# Reading a nanobody interface with KhpA

On one strand of the bacterial RNA-binding protein KhpA sits an arginine that three residues of our starting nanobody touch at once. Around it lies a site built from strands, helices and loops.

Target sequence: MEDAMLEFIEQAIKLLVDKPDEVNVDVVETEQRLIYELTVGEGDYGKVIGKQGRNISALRTLVFAINAKEGGKRARLDVID

Starting nanobody: DVQLQESGGGLVQAGGSLRLSCAASGSFDDLVEVGWWRQAPGKEREFVARINYRGRITLADSVKGRFTISIDSAENTLALQMNRLKPEDTAVYYCFAYDDEFYWGQGTQVTVSS

The predicted pose of the binder on its target:
């Protein structure tokens, strides 16, 4: 059963990158957080980050806001290179 | 809120080395990601290096083999060792941290003369 946050992150990233079929999101649960670990295809890391980090910052802001509304363990986004 | 303070910037000749430090108001162990970005005059801010919560290090291609990033747990500081510096490395270097929001330091100037 996929969670809605995972699906949101996956779909948003697929729109930003050149190789959408290589996008993968894994969820890692720690005592304090759910970390959504994003992996992308070669050459797409920069597309996820965006100029001056604008893309990753916007995504992380939305992840935080959605998580705050839904409650539960704190969700964070990390891009695996 | 996480407060960050950079130090260690300065003027150095090409080929030289500098070590930047970033002190934080809280433990780096509680953060998802910490690292460094830089902004050269007239250019956009660009990624340099980061360490994530698992200890995984990512370096920009332009600095691989020359820069090393580390955390000194005893002093609770994030370090960037910069070797074989080039004039192109001239920039203001910003420490950053990520947890609930992005936190940025004030920046420290690095100038590499030819």
């Amino acid at each position: 059963m996929e969670d809605a946050m995972l699906e949101f992150i996956e779909q948003a990233i697929k729109l930003l990158v050149d190789k959408p079929d290589e996008v993968n999101v894994d969820v890692v649960e720690t005592e304090q957080r759910l970390i959504y670990e994003l992996t992308v295809g070669e050459g797409d890391y920069g597309k996820v980050i965006g100029k001056q980090g604008r893309n990753i910052s916007a995504l992380r802001t939305l992840v935080f806001a959605i998580n705050a509304k839904e409650g539960g363990k704190r969700a964070r986004l990390d891009v695996i290179d | 809120d996480v407060q960050l303070q950079e130090s260690g910037g300065g003027l150095v000749q090409a080929g030289g080395s500098l070590r930047l430090s970033c002190a934080a108001s809280g433990s780096f162990d509680d953060l998802v990601e910490v690292g460094w970005w830089r902004q050269a005059p007239g250019k956009e801010r660009e990624f340099v290096a980061r360490i994530n919560y698992r200890g995984r290090i990512t370096l920009a291609d332009s600095v691989k083999g020359r820069f090393t990033i580390s955390i000194d747990s005893a002093e609770n500081t994030l370090a960037l060792q910069m070797n074989r510096l080039k004039p192109e490395d001239t920039a203001v270097y910003y420490c950053f941290a990520y947890d609930d929001e992005f936190y940025w330091g004030q920046g420290t100037q690095v100038t590499v003369s030819s």

Numbering runs sequentially along each chain, without an antibody numbering scheme. All structures and binding outcomes here are computational estimates, and none has been measured.

That arginine is the target's Arg76, met by the binder's Val32, Tyr98 and Asp99. The binder's CDR2 loop lies against the target's Glu37 and Asp78 to Asp81, while its framework touches the region around Gln52. We compare each candidate with the baseline, the best design so far.

## D99L and D100L

Relative to the baseline, this CDR3 pair is likely detrimental to binding. Asp99 forms salt bridges with the target's Arg33 and Arg76, and Asp100 rests against its Phe64. The candidate has no reliable pose. Leucine cannot form salt bridges, a plausible cost, but the two changes are not separated.

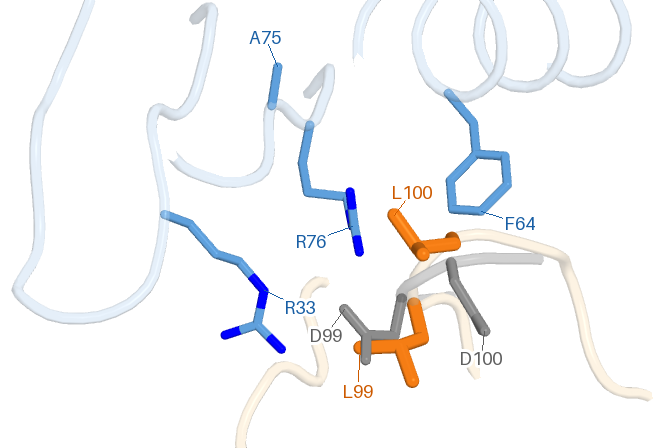
D99L and D100L laid onto the baseline pose near Arg33, Phe64 and Arg76, with old side chains gray, new ones orange and target residues blue. Dashes in these pictures mark polar contacts in a single prediction; the discussion ignores those that don't recur across predictions.

## N52S and D100E

For binding to the target, this pair is predicted to be harmful. Asn52 in CDR2 hydrogen-bonds to the target's Asp78, which a shorter serine may not reach, while glutamate lengthens the side chain beside Phe64. Without a dependable pose, we cannot apportion the loss.

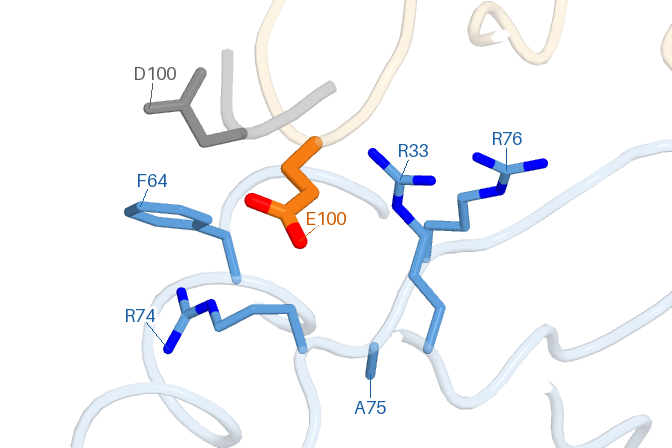
D100E near the target's Arg33, Phe64, Arg74 and Arg76.

## D99E

The prediction for D99E is affinity-enhancing. Glutamate keeps the salt bridges to the target's Arg33 and Arg76, keeps the backbone hydrogen bond to Arg76, and adds a bridge to Arg74. One extra methylene probably gives the charge better reach among these arginines. Elsewhere, the binder's Arg56 gains a salt bridge to Asp81, and its Phe102 loses contact with Ile56. D99E enters the baseline.

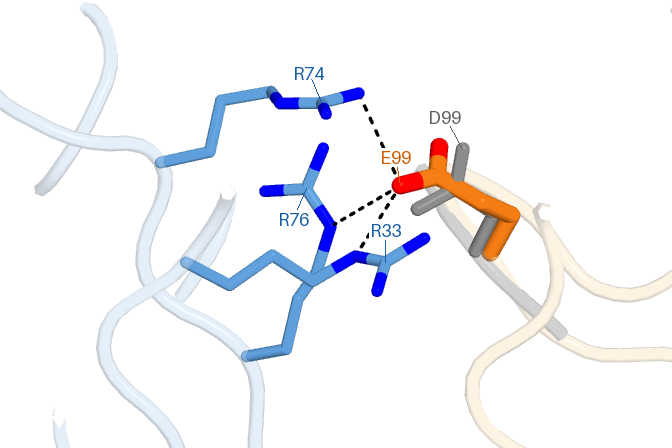
D99E with the target's Arg33, Arg74 and Arg76.

## Y98I and D100F

These changes are likely to be strongly detrimental to binding. Tyr98 in CDR3 lies against the target's Arg60 and Arg76 and hydrogen-bonds to the backbone of Leu77. Isoleucine has neither the flat ring nor the hydroxyl, and phenylalanine adds bulk beside Phe64. Either could matter, and no trustworthy pose emerges.

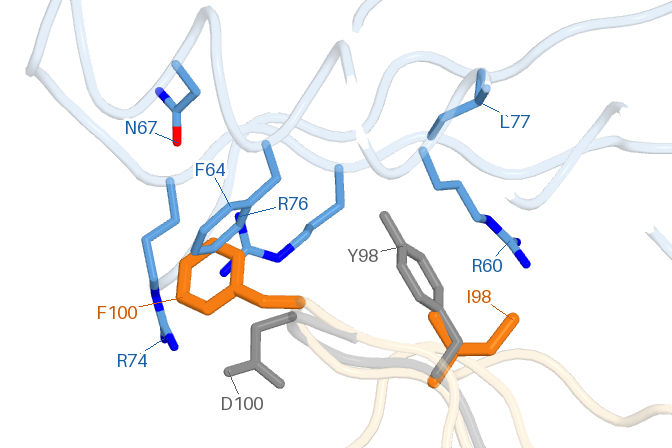
Y98I and D100F laid onto the baseline pose near the target's Arg60, Phe64, Arg76 and Leu77.

## R56L and Y98S

For binding, this combination is predicted to be very harmful. The binder's Arg56 in CDR2 touches the target's Ile80 and holds Asp81 through a salt bridge and a hydrogen bond to its backbone. Leucine removes that charge, while serine removes the ring at 98. The pose is uncertain, and both losses are plausible causes.

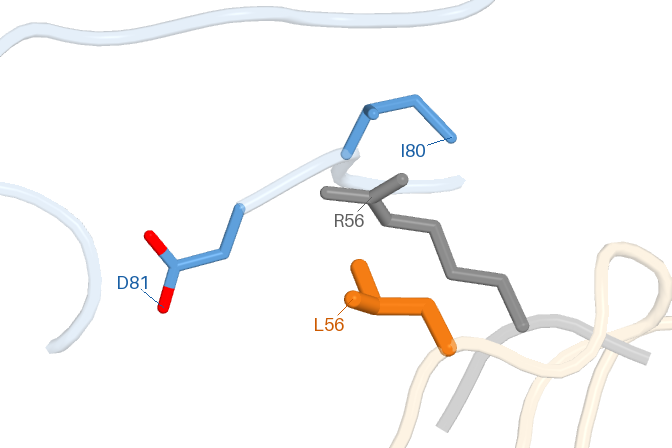
R56L beside the target's Ile80 and Asp81.

## Y53V and Y98F

The computed verdict on this pair is strongly affinity-reducing. Tyr53 in CDR2 covers the target's Ile35 and hydrogen-bonds to Glu37. Valine shrinks that surface, and phenylalanine at 98 keeps the ring but drops the hydroxyl. With no credible pose and two tyrosines altered, we cannot blame that hydroxyl alone.

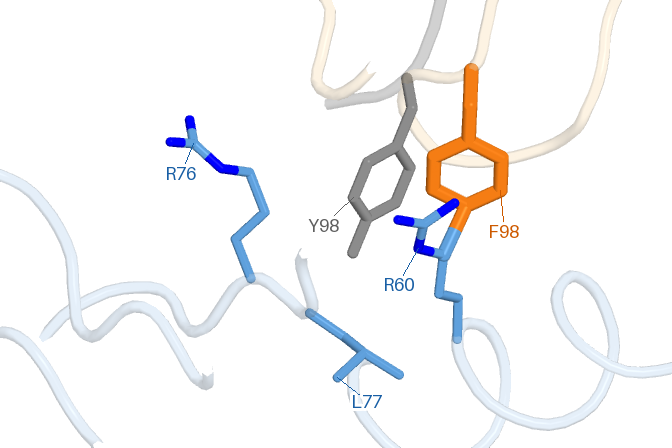
Y98F near the target's Arg60, Arg76 and Leu77.

## T58L

Against the baseline, T58L is likely detrimental to binding. Thr58 in CDR2 touches the target's Tyr45 and Asp81 and hydrogen-bonds to the latter. Leucine's side chain cannot make that bond, which may matter in this background, though the candidate gives no firm pose to inspect.

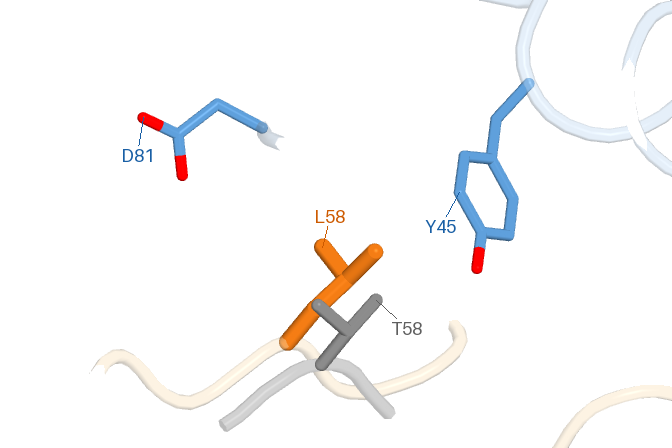
T58L with the target's Tyr45 and Asp81.

## D100W

For binding, D100W is expected to be very harmful. An aromatic ring might seem a natural partner for the target's Phe64, yet replacing Asp100 with tryptophan leaves no convincing pose. The position may lack room, or may benefit from a small acid near the target's Arg74 and Arg76.

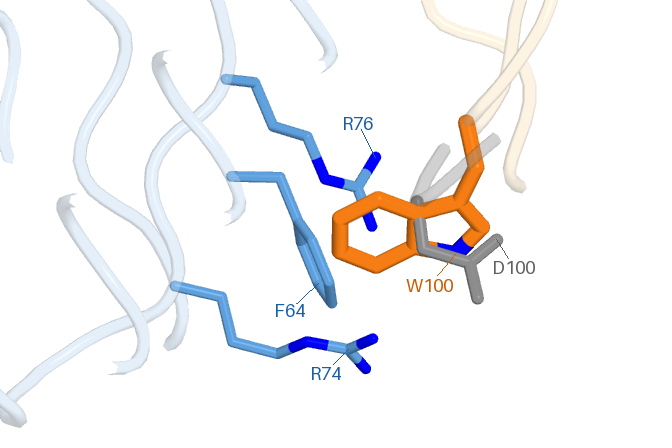
D100W near the target's Phe64, Arg74 and Arg76.

## T58L and F102D

The prediction for this pair is affinity-enhancing. Leu58 keeps the contact with the target's Tyr45 and gives up Asp81. In CDR3, Phe102 leans on the target's Ser57 and Arg60, whereas Asp102 hydrogen-bonds to Ser57. The binder's Arg50 trades its salt bridge with Asp78 for a hydrogen bond to the backbone of Ile80, and its Glu44 loses a bridge to the target's Arg54.

Since T58L alone fares worse on the same baseline, F102D makes the difference, perhaps because an acid suits this polar, basic helix. We do not know how F102D would fare without Leu58. Both changes are carried forward.

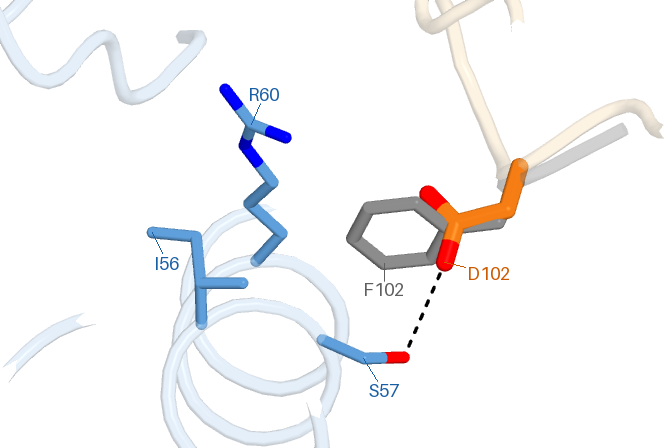
F102D beside the target's Ile56, Ser57 and Arg60.

## E101G

Relative to the baseline, E101G is likely beneficial for binding. Neither glutamate nor glycine at this CDR3 position touches the target steadily, and the only new contact is between the binder's Tyr53 and Asp78. Contacts do not readily explain the gain. Glycine may ease the loop's turn, or reduce repulsion within a run of four acids. E101G joins the baseline.

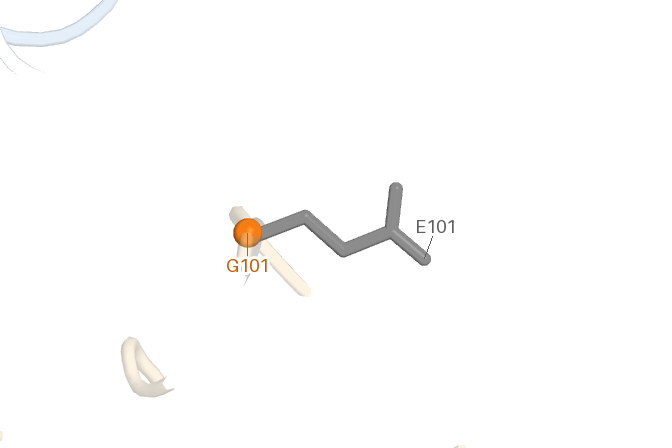
E101G, with no target residue close enough to be drawn.

## L58F and E99Q

For binding, these changes are predicted to be very harmful. Phe58 touches the target's Ile80 and Asp81 in place of Tyr45. Gln99 retains the backbone hydrogen bond to Arg76 but loses the packing against Arg33 and both of Glu99's current salt bridges, to Arg33 and Arg76.

The binder's Val32 gains contact with Ile35, and its Arg50 exchanges the Ile80 backbone for a hydrogen bond to Tyr45 and a salt bridge to Asp78. These additions evidently do not compensate.

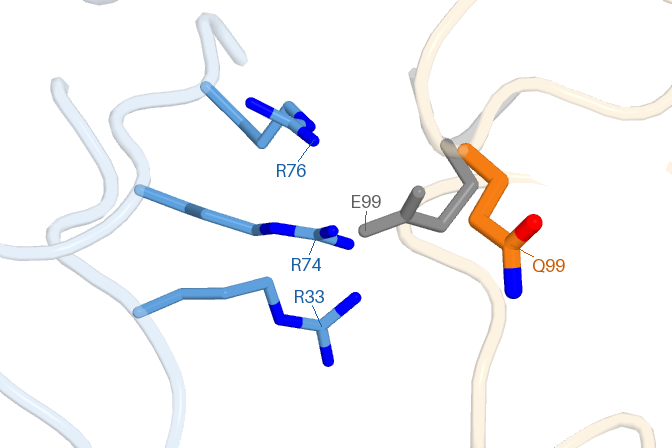
E99Q with the target's Arg33, Arg74 and Arg76.

## E99Q

On its own, E99Q is computed to be strongly affinity-reducing. Again only the backbone hydrogen bond to the target's Arg76 survives at this position, and the binder also loses the contacts of Tyr53 with Asp78 and Asp100 with Phe64. Glutamine is nearly the same shape as glutamate, so we infer that charge is what matters. This change could account for the previous result, leaving the effect of L58F unresolved.

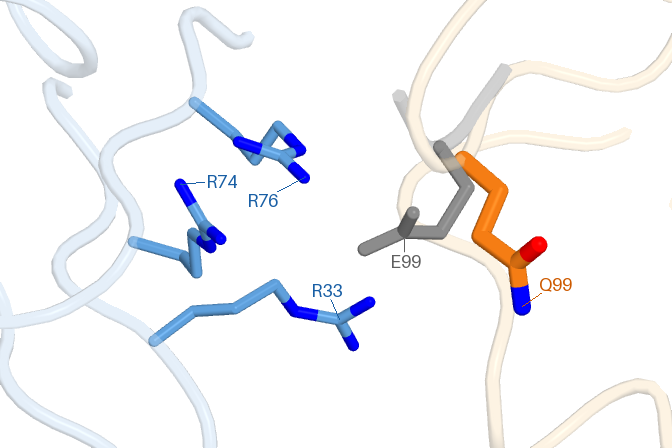
E99Q as a single change, near the target's Arg33, Arg74 and Arg76.

## R54L

Compared with the baseline, R54L is likely detrimental to binding. The binder's Arg54 in CDR2 forms a salt bridge with the target's Glu37, which leucine only grazes. A short, nonpolar side chain seems a poor partner for this carboxylate.

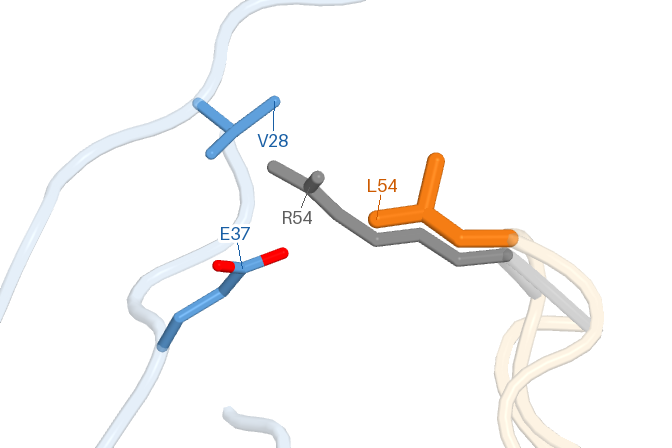
R54L beside the target's Val28 and Glu37.

## R50P

For binding, R50P is expected to be very harmful. Arg50 in CDR2 hydrogen-bonds to the backbone of the target's Val79 and Ile80, whereas proline merely brushes Tyr45. It lacks arginine's reach and hydrogen-bond donors, and may also distort the binder's own strand.

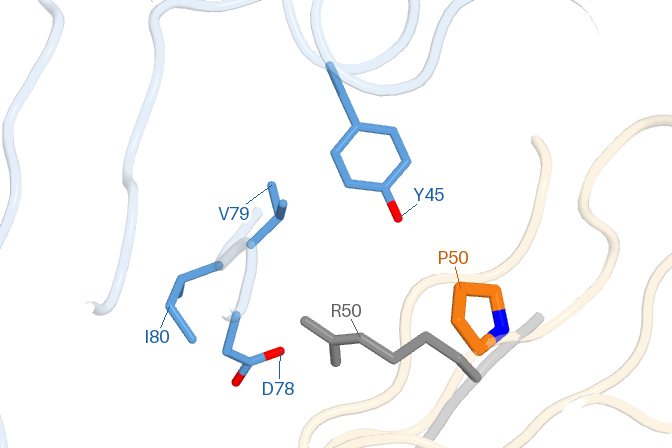
R50P near the target's Tyr45, Asp78, Val79 and Ile80.

## Y53K and Y98D

The prediction for this pair is strongly affinity-reducing. Tyr53 now contacts the target's Ile35, Asp78 and Glu37, while Tyr98 still engages Arg60, Arg76 and Leu77. Each replacement offers a charge opposite to those of its neighbours, yet no reliable pose results. Complementary charge apparently cannot replace both tyrosines at once.

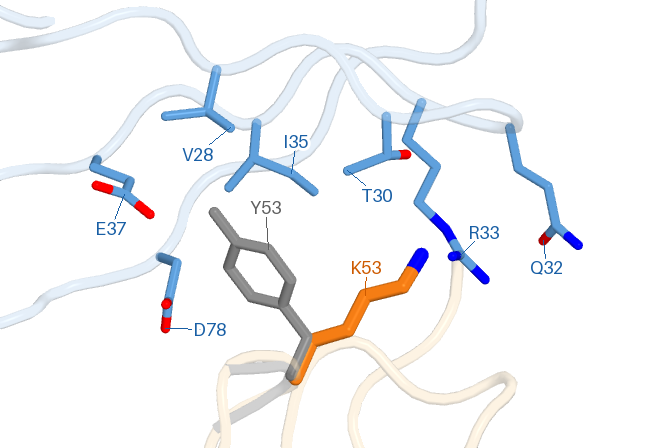
Y53K laid onto the baseline pose near the target's Arg33, Ile35, Glu37 and Asp78.

## R50W

Relative to the baseline, R50W is likely to be strongly detrimental to binding. Tryptophan is large but rigid and uncharged, and the candidate finds no settled pose. Taken with R50P, this suggests that reaching the backbone of the target's Val79 and Ile80 calls for arginine's flexible length and multiple donors.

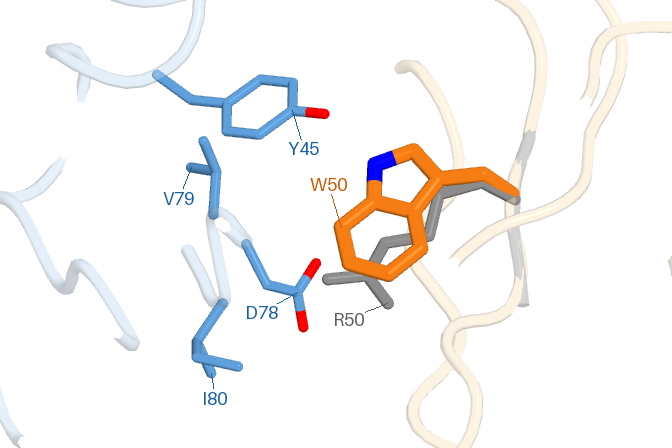
R50W laid onto the baseline pose near the target's Tyr45, Asp78, Val79 and Ile80.

## What the predictions favor

The best design carries T58L, D99E, E101G and F102D. It is predicted to bind far better than the start, although its modelled interface is only moderately certain.

Final sequence: DVQLQESGGGLVQAGGSLRLSCAASGSFDDLVEVGWWRQAPGKEREFVARINYRGRILLADSVKGRFTISIDSAENTLALQMNRLKPEDTAVYYCFAYEDGDYWGQGTQVTVSS

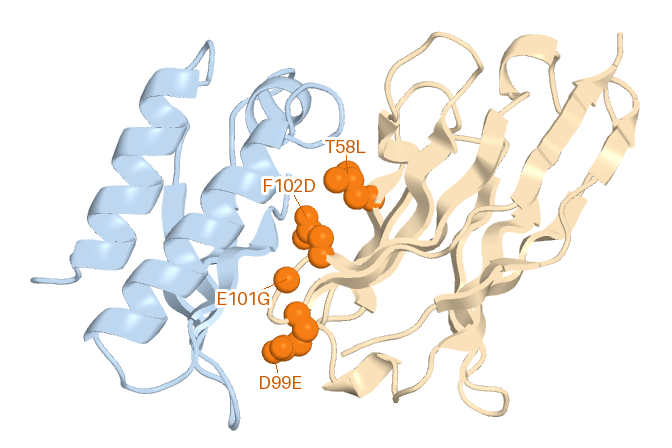
The final complex, with the target pale blue, the binder pale orange and side chains that differ from the start as orange spheres.

In CDR3, the predictions favor a negative charge at 99, preferably glutamate, facing the target's Arg33 and Arg76. They also favor Asp100 beside Phe64, glycine at 101, and Asp102 against Ser57, the last tested only alongside Leu58. In CDR2, they favor arginine at 50 for the backbone of Val79 and Ile80, and arginine at 54 for Glu37.

The binder's Tyr98, Tyr53 and Asn52 are sensible to keep for their packing or hydrogen bonds, though each is changed only as part of a pair. The clearest things to avoid are neutralizing position 99, putting tryptophan at 100, and swapping the binder's Arg50 or Arg54 for hydrophobic residues. In these models, KhpA favors well-placed charges and hydrogen bonds over added hydrophobic bulk.